# A minibinder at the sheet edge of a CRISPR-associated endoribonuclease

The starting design is a 66-residue minibinder that lays its first strand alongside a strand of the target, a CRISPR-associated endoribonuclease from Bacillota.

Target sequence: MYCRLTISSSDKIVLPFQYNHIIQALLYKFINDEEYSNFLHNNGYTHNKRSFKLFSFSNIITKPLKIDRETKKFVFPEEISIYISCVDAEFLKYIFQSFAVSEKELRIHNNLAHISNVFFRQDVQNYKEEMEVRTLSPITTYSTLFSADGKKKTYYYTPYEEQFSENIRKNLIKKYCAFYDKEPEDTSFSIKPLGKIAERIIIYKGFVIKAYSGDFKISGSEELKKMAFASGIGSKNSQGFGFILPKDEEVL

Starting binder: MKVHIFVGPYAKDQDEVLNLAKAHLAAGVRDILVTVQDSKDPKIARANARLVRELRELGVEVEEIS

Modelled complex:
Amino acid sequence: MYCRLTISSSDKIVLPFQYNHIIQALLYKFINDEEYSNFLHNNGYTHNKRSFKLFSFSNIITKPLKIDRETKKFVFPEEISIYISCVDAEFLKYIFQSFAVSEKELRIHNNLAHISNVFFRQDVQNYKEEMEVRTLSPITTYSTLFSADGKKKTYYYTPYEEQFSENIRKNLIKKYCAFYDKEPEDTSFSIKPLGKIAERIIIYKGFVIKAYSGDFKISGSEELKKMAFASGIGSKNSQGFGFILPKDEEVL
Amino acid sequence: MKVHIFVGPYAKDQDEVLNLAKAHLAAGVRDILVTVQDSKDPKIARANARLVRELRELGVEVEEIS
């Protein structure tokens, strides 16, 4: 299941270019269950020392009115939309129950706004062997390497490298194991570019993250494709990376 | 606040949709629309027919589309 959240203001909504942490903080603020909030903040779903939050969100899908390069801010219309997905239905339940009973007014960065619409979509596409998807937030996948001086260095795979697809497959298996406490019966999964791919550079806490947006072809097991849509593809999904939808689905 | 729930032709978790609608009603949300798209799968079509009936019994607006 995923949803589209619509946030409305009486004025234009102004956000910094690096707004993902603002959206993430908003989502965590609306978890209105102490036990579940502590579980997500402190633990998440674990498999062999890896921890997963098992949710993702899109970029703001609303086109900005202005990109202010001097102030490094987007100027959005009075209404913006974002998609959210998760593996655990309790995540969406707590967040949207909190939206339903929250104050009319909320603060997003320096903007006064309210939640005007929540659109839930339960349809899981007919899981064909091969499917065409689009990113609504960019995909990141990487390995930790050691440089010549022995320091840790992060290598970000491009979608054109074979290891990009293989790392994503392994990551999906780990996410599945972390949630279901068992391996999937069919571990097949691959992802390949379908047309032009855009590189995105995100700065997070002083680190450069390379991520990739565009259209992709995915193939493999139904179980791993379900995990891909629900948790997001690649790494850092809970920071707003790797949200995908089938290309034949209406985004609005 | 408006809540819209879309149930596509391949959706299998109709009980989650019903529980979601009930949770919003219990929270005091009244502007709820559930759109149910017709399915060619007989199992899904039967589950959708039950879902539509139960939602209408709760007073939730339901739209059925092809």
């Amino acid at each position: 299941m995923y949803c589209r959240l619509t946030i409305s203001s009486s004025d234009k909504i102004v956000l910094p270019f690096q707004y993902n942490h603002i959206i993430q903080a908003l989502l965590y603020k609306f978890i209105n269950d102490e036990e579940y909030s502590n579980f997500l903040h402190n633990n998440g779903y674990t498999h062999n020392k890896r921890s997963f939050k098992l949710f993702s969100f899109s970029n703001i899908i609303t086109k900005p009115l202005k990109i202010d390069r001097e102030t490094k801010k987007f100027v959005f219309p009075e209404e913006i939309s974002i998609y959210i997905s998760c593996v655990d239905a309790e995540f969406l339940k707590y967040i949207f129950q909190s939206f339903a009973v929250s104050e009319k007014e909320l603060r997003i960065h320096n903007n006064l706004a309210h939640i005007s619409n929540v659109f839930f979509r339960q349809d899981v596409q007919n899981y064909k062997e091969e499917m065409e998807v689009r990113t609504l937030s960019p995909i990141t996948t990487y390995s930790t390497l050691f440089s010549a001086d022995g320091k840790k260095k992060t290598y970000y795979y491009t979608p054109y490298e074979e290891q990009f697809s293989e790392n994503i497959r392994k990551n999906l298996i780990k996410k599945y194991c972390a949630f279901y406490d068992k391996e999937p019966e069919d571990t097949s999964f691959s992802i390949k570019p379908l047309g032009k791919i855009a590189e995105r550079i995100i700065i997070y806490k002083g680190f450069v993250i390379k991520a990739y947006s565009g259209d992709f072809k995915i193939s493999g097991s139904e179980e791993l494709k379900k995990m891909a849509f629900a948790s997001g593809i690649g790494s850092k999904n809970s920071q707003g990376f790797g949200f995908i939808l089938p290309k034949d689905e209406e985004v609005l | 606040m408006k809540v819209h729930i879309f149930v596509g032709p391949y959706a299998k978790d109709q009980d989650e949709v019903l529980n979601l609608a009930k949770a919003h009603l219990a929270a005091g949300v009244r502007d709820i629309l559930v759109t149910v798209q017709d399915s060619k799968d007989p199992k899904i079509a039967r589950a959708n027919a039950r879902l539509v009936r139960e939602l209408r019994e709760l007073g939730v607006e339901v739209e059925e589309i092809s």

Binder K2, H4 and F6 form backbone hydrogen bonds along the target's S116 to Q122, while binder V3 and I5 lean on target F120. The binder's first helix lies next to this pairing, bringing L20 and H24 onto the same ring. From the loops, binder Y10 meets target Q125 and N126, and binder V29 meets target A100.

All structures and shifts in binding described here are computed, and none has been checked by measurement.

## Trial 1: Q14D

Q14D is predicted to preserve affinity. Glutamine and aspartate alike only graze target Q122 from the first helix, so there is probably little to gain or lose. Binder A27 picks up a contact with target A100, but the starting design remains the template.

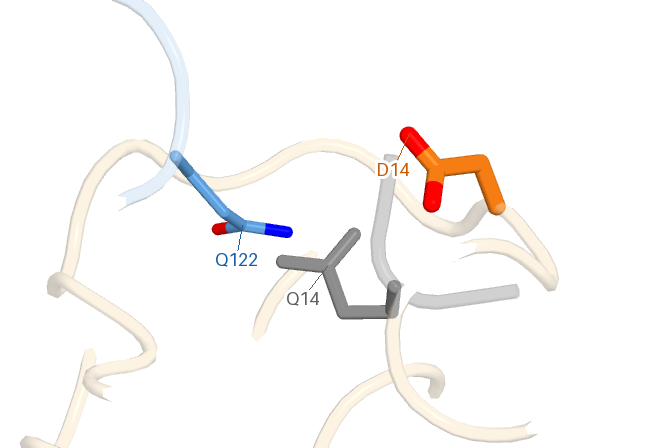
Q14D near target Q122, with the old side chain in gray, the new one in orange and the target in blue. Dashes in these pictures mark polar contacts in a single prediction; a bond that most other predictions lack is treated as absent in the text.

## Trial 2: V17T

Predicted binding after V17T is better than the template's. Valine rests against target Q122, whereas threonine, similar in shape but with a hydroxyl replacing a methyl, hardly reaches it. A polar group may suit this polar neighborhood, though the contacts do not explain the gain. This variant becomes the template.

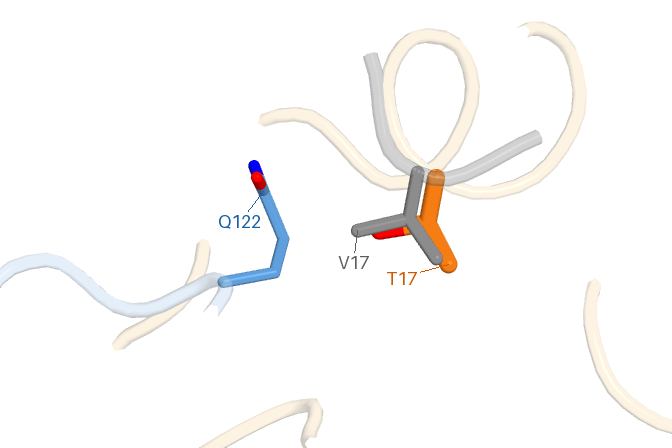
V17T beside target Q122.

## Trial 3: K2R/F6Y

K2R/F6Y is expected to yield a looser binder. Both strand positions keep their backbone hydrogen bonds, and tyrosine lies against target F119 and R121 as phenylalanine did. The losses are elsewhere: binder A11 leaves target Q122, and binder L20 and H24 leave target F96. Neither change can be blamed individually, and neither is kept.

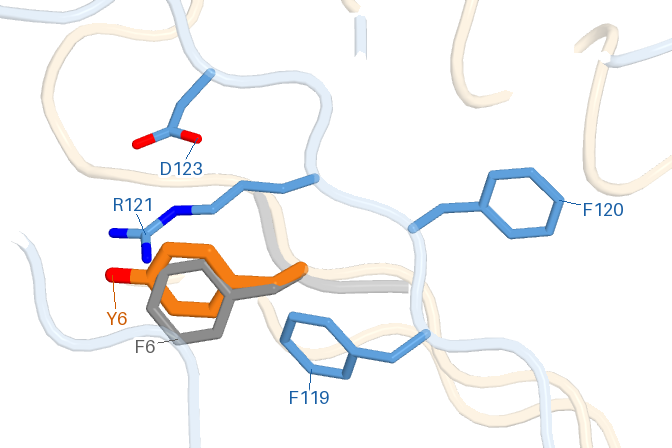
F6Y with target F119, F120, R121 and D123.

## Trial 4: Y10Q

Y10Q is computed to lower affinity. The tyrosine lies across target Q125 and N126, while glutamine only brushes Q125. Target Q122 also loses its backbone bond to binder F6 and its contact with binder A11. The broad ring may help hold down this end of the strand, and Y10 stays.

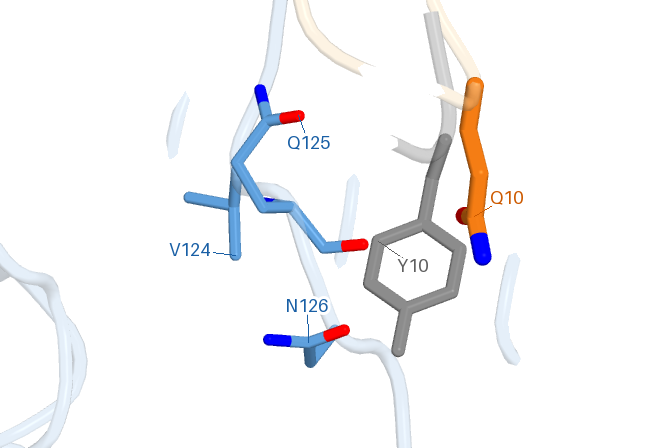
Y10Q beside target V124, Q125 and N126.

## Trial 5: D13M/L20R

Modelled binding after D13M/L20R is far worse than the template's. Binder D13 scarcely meets target Q122, but L20 nestles among target M1, F96 and F120. The variant cannot be placed reliably, so its contacts are unknown. Putting a charge into that hydrophobic patch is the likelier problem, although the changes are not separated. Both are dropped.

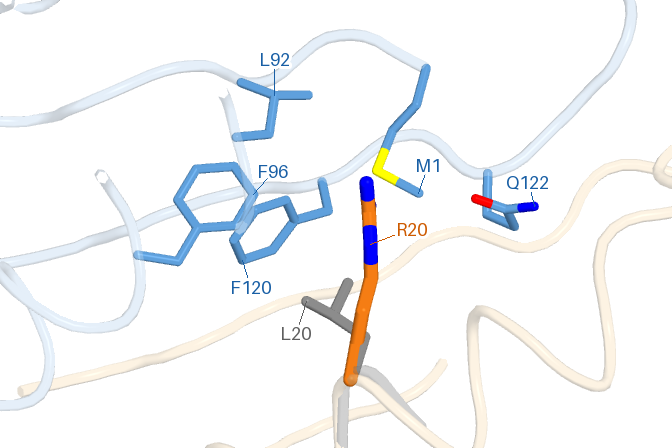
L20R, laid onto the earlier design's pose, with target M1, L92, F96, F120 and Q122.

## Trial 6: H4F/Y10V

H4F/Y10V yields a looser binder in the prediction. H4 pairs with the backbone of target V118 and F120 and leans on F119; phenylalanine keeps only the F120 pairing and leans on that residue instead. Position 10 trades target Q125 and N126 for H114. The binder sits differently, so these are more than local effects, and the template is unchanged.

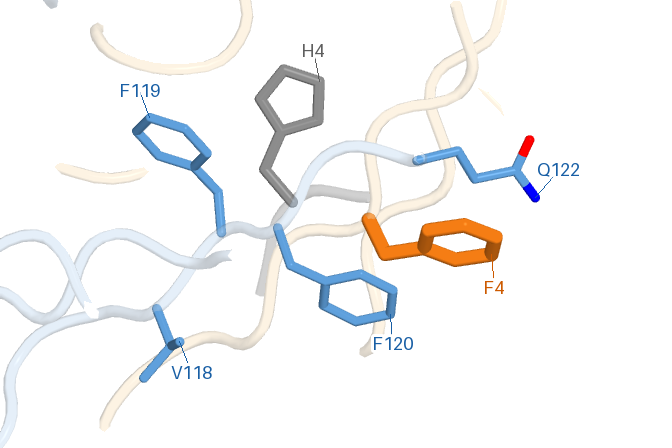
H4F with target V118, F119, F120 and Q122.

## Trial 7: H24Y/A27V

H24Y/A27V is predicted to enhance affinity. Tyrosine keeps histidine's contacts with target F96 and F120 and adds a hydrogen bond to the F96 backbone. A helical turn away, valine meets target Q97 where alanine met A100. The new bond and the extra nonpolar surface could each contribute. Both changes join V17T in the template.

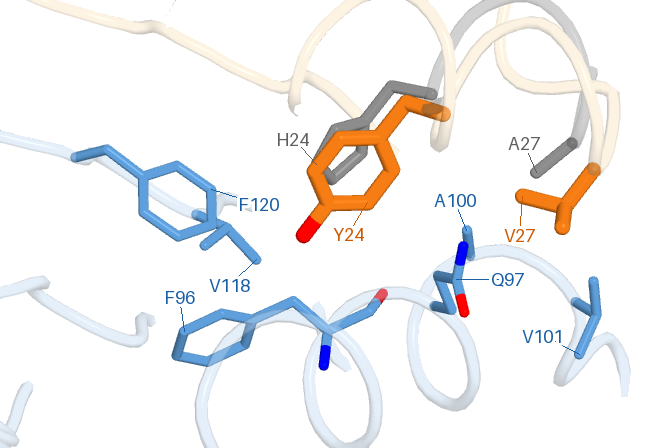
H24Y/A27V among target F96, Q97, A100, V101, V118 and F120.

## Trial 8: I5H/Y10D

After I5H/Y10D, computed binding falls far below the template's. Histidine still touches target F120 as isoleucine did, but binder V3 and Y24 lose that ring, suggesting that a polar residue unsettles the cluster. Aspartate exchanges tyrosine's packing against target Q125 for a backbone hydrogen bond, and binder A11 leaves target Q122. Either change could be responsible; neither is carried forward.

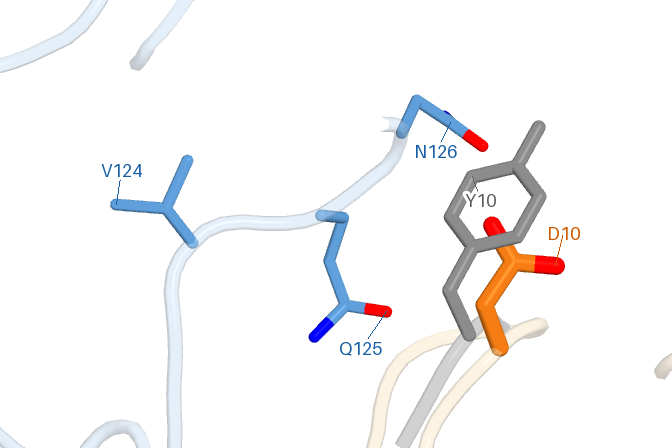
Y10D beside target V124, Q125 and N126.

## Trial 9: F6Y/A47G

F6Y/A47G is expected to give a tighter binder. Y6 retains the strand pairing and the contacts with target F119 and R121, and now reaches target L252. Binder A23 also gains a backbone hydrogen bond to target Q97. Position 47, in the second helix, makes no lasting target contact as either residue.

The L252 contact is a tempting explanation, but F6Y also appeared in the unfavorable trial 3, without that contact. Its effect may depend on context, or G47 may act indirectly. The pair enters the template.

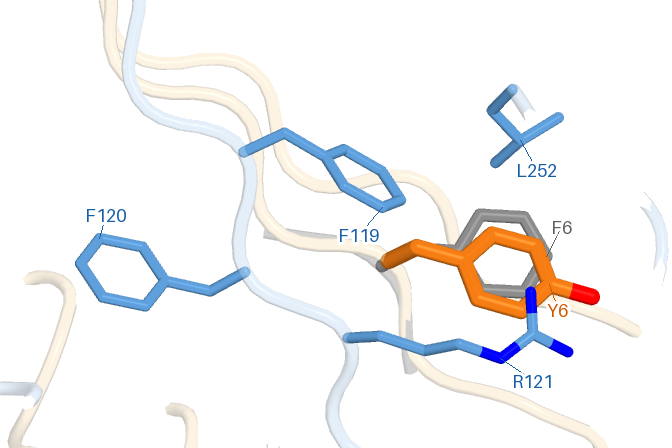
F6Y with target F119, F120, R121 and L252.

## Trial 10: V29Q

V29Q comes out as affinity-lowering in the prediction. Glutamine still meets target A100, but the binder's helix loses contacts: L20 with target K93, A23 with target Q97, and the Y24 hydrogen bond, which in this template goes to the target's K93 backbone. A compact nonpolar residue here may help seat the helix. V29 stays.

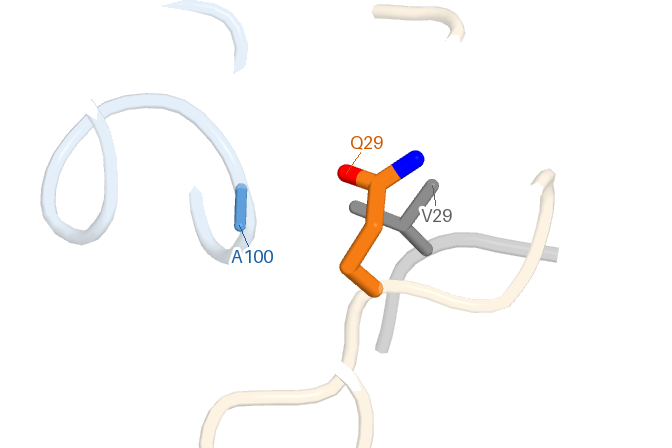
V29Q beside target A100.

## Trial 11: Y6R

Predicted binding after Y6R is far worse than the template's. Arginine still lies against target F119 and R121, but loses L252 and the backbone bond to Q122. It also brings a positive charge close to target R121, and repulsion plausibly explains why the binder shifts. Binder M1, L20 and A23 lose target V118, K93 and Q97, respectively. The template keeps Y6.

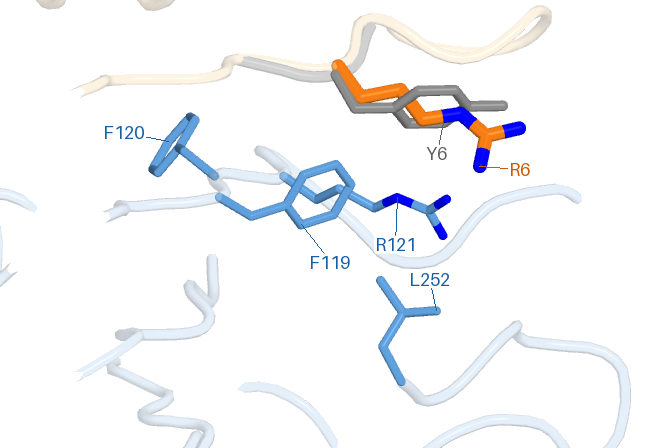
Y6R with target F119, F120, R121 and L252.

## Trial 12: V29A

V29A is modelled as a much looser binder. Valine sits against target A100, whereas alanine only skims A100 and V101, and the hydrogen bonds from binder A23 and Y24 disappear again. Taken with V29Q, this suggests that the position needs both bulk and nonpolar character. Valine is retained.

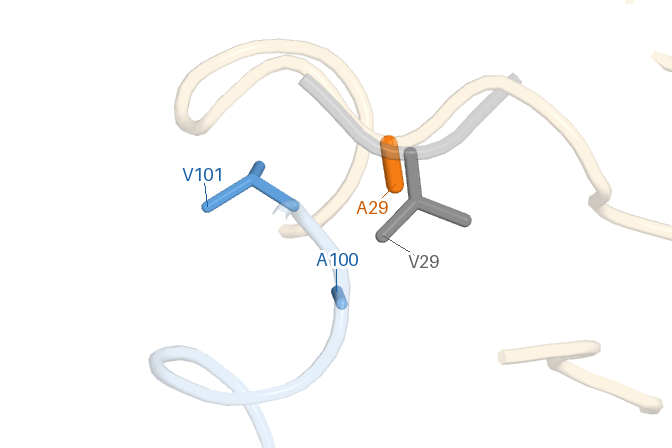
V29A beside target A100 and V101.

## Trial 13: Y6F/Y24H

Y6F/Y24H is predicted to lower affinity sharply. F6 keeps the strand pairing but misses target L252, and H24 holds target F120 while losing Q97 and the K93 backbone bond. Binder L20 and A23 also lose their hold on the target helix, though binder V27 gains target V101. The tyrosines matter as a pair, in unknown shares, and both stay.

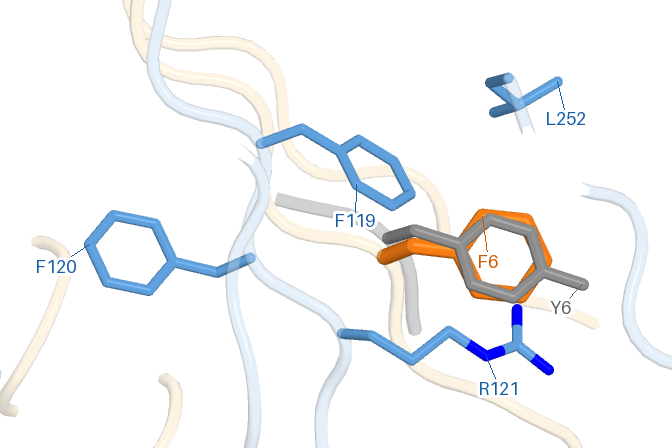
Y6F with target F119, F120, R121 and L252.

## Trial 14: T17V/Y24F

Computed binding after T17V/Y24F is worse than the template's. Position 17 only grazes target Q122 either way. F24 meets target F96 and F120, but lacks tyrosine's hydroxyl, its K93 bond and its Q97 contact. Binder Y6 and Y10 gain target V124 and binder E16 bonds to target Q122, while Y6 loses target L252 and binder L20 loses target K93.

The missing hydroxyl may matter, but T17V also undoes an earlier gain. Neither change is kept.

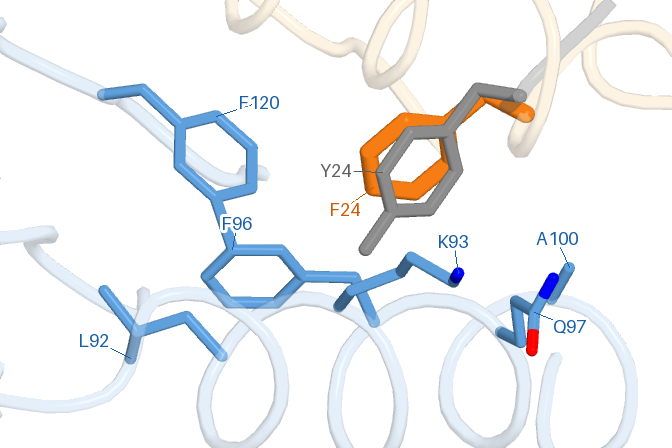
Y24F among target L92, K93, F96, Q97, A100 and F120.

## Trial 15: H4Y/Y24W

H4Y/Y24W is expected to yield a far looser binder. Y4 keeps histidine's contacts and adds target N117. W24 lies among target F96, F99 and F120, giving up Q97 and the K93 bond. Binder V27 gains target A100, but binder M1 loses target A100 and V118, and Y6 unpairs from target Q122. The larger rings may strain the fit at the strand's ends. Both are dropped.

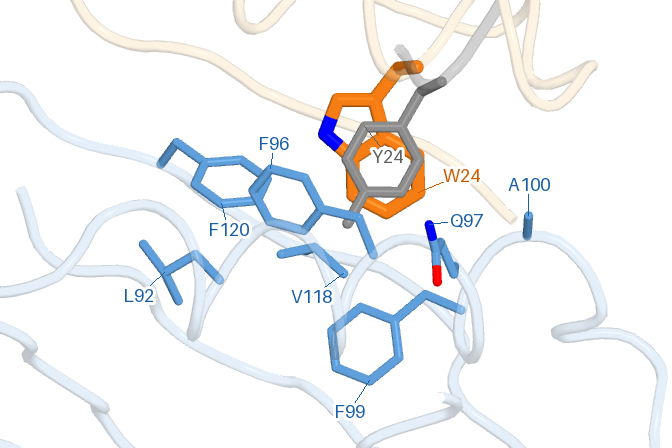
Y24W among target L92, F96, Q97, F99, A100, V118 and F120.

## The final design: F6Y/V17T/H24Y/A27V/A47G

The best design is the template from trial 9. Its interface is confidently modelled, and its predicted binding is far better than the starting design's.

Final binder: MKVHIYVGPYAKDQDETLNLAKAYLAVGVRDILVTVQDSKDPKIARGNARLVRELRELGVEVEEIS

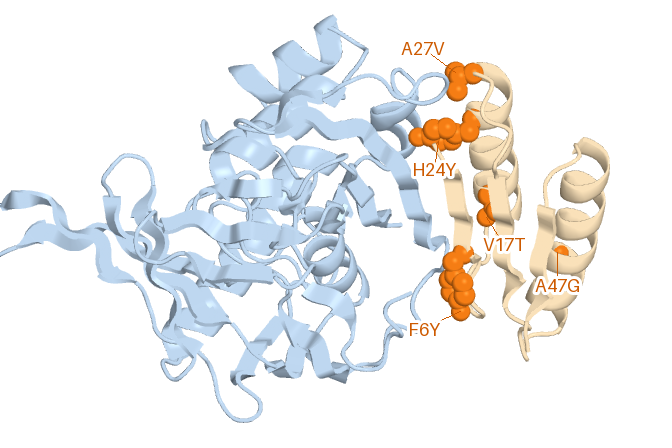
The final complex, with the target in pale blue, the binder in pale orange and side chains that differ from the start as orange spheres.

## What this target wants

The predictions favor a binder strand paired through positions 2, 4 and 6 with target S116 to Q122, and hydrophobic packing around target F120 from binder V3, I5, L20 and Y24. They favor tyrosines at 6 and 24 together, the first reaching target L252 and the second hydrogen bonding to the target helix backbone. They also prefer tyrosine at binder position 10, threonine at 17 and a valine-sized nonpolar residue at 29. Binder V27 and G47 accompany gains but are never tested alone.

The predictions argue most directly against positive charge beside target R121, a smaller or polar residue at 29, and losing the ring at 10. With less certainty, because the changes come in pairs, they disfavor polar or charged residues at 5 and 20, larger rings at 4, and tryptophan at 24.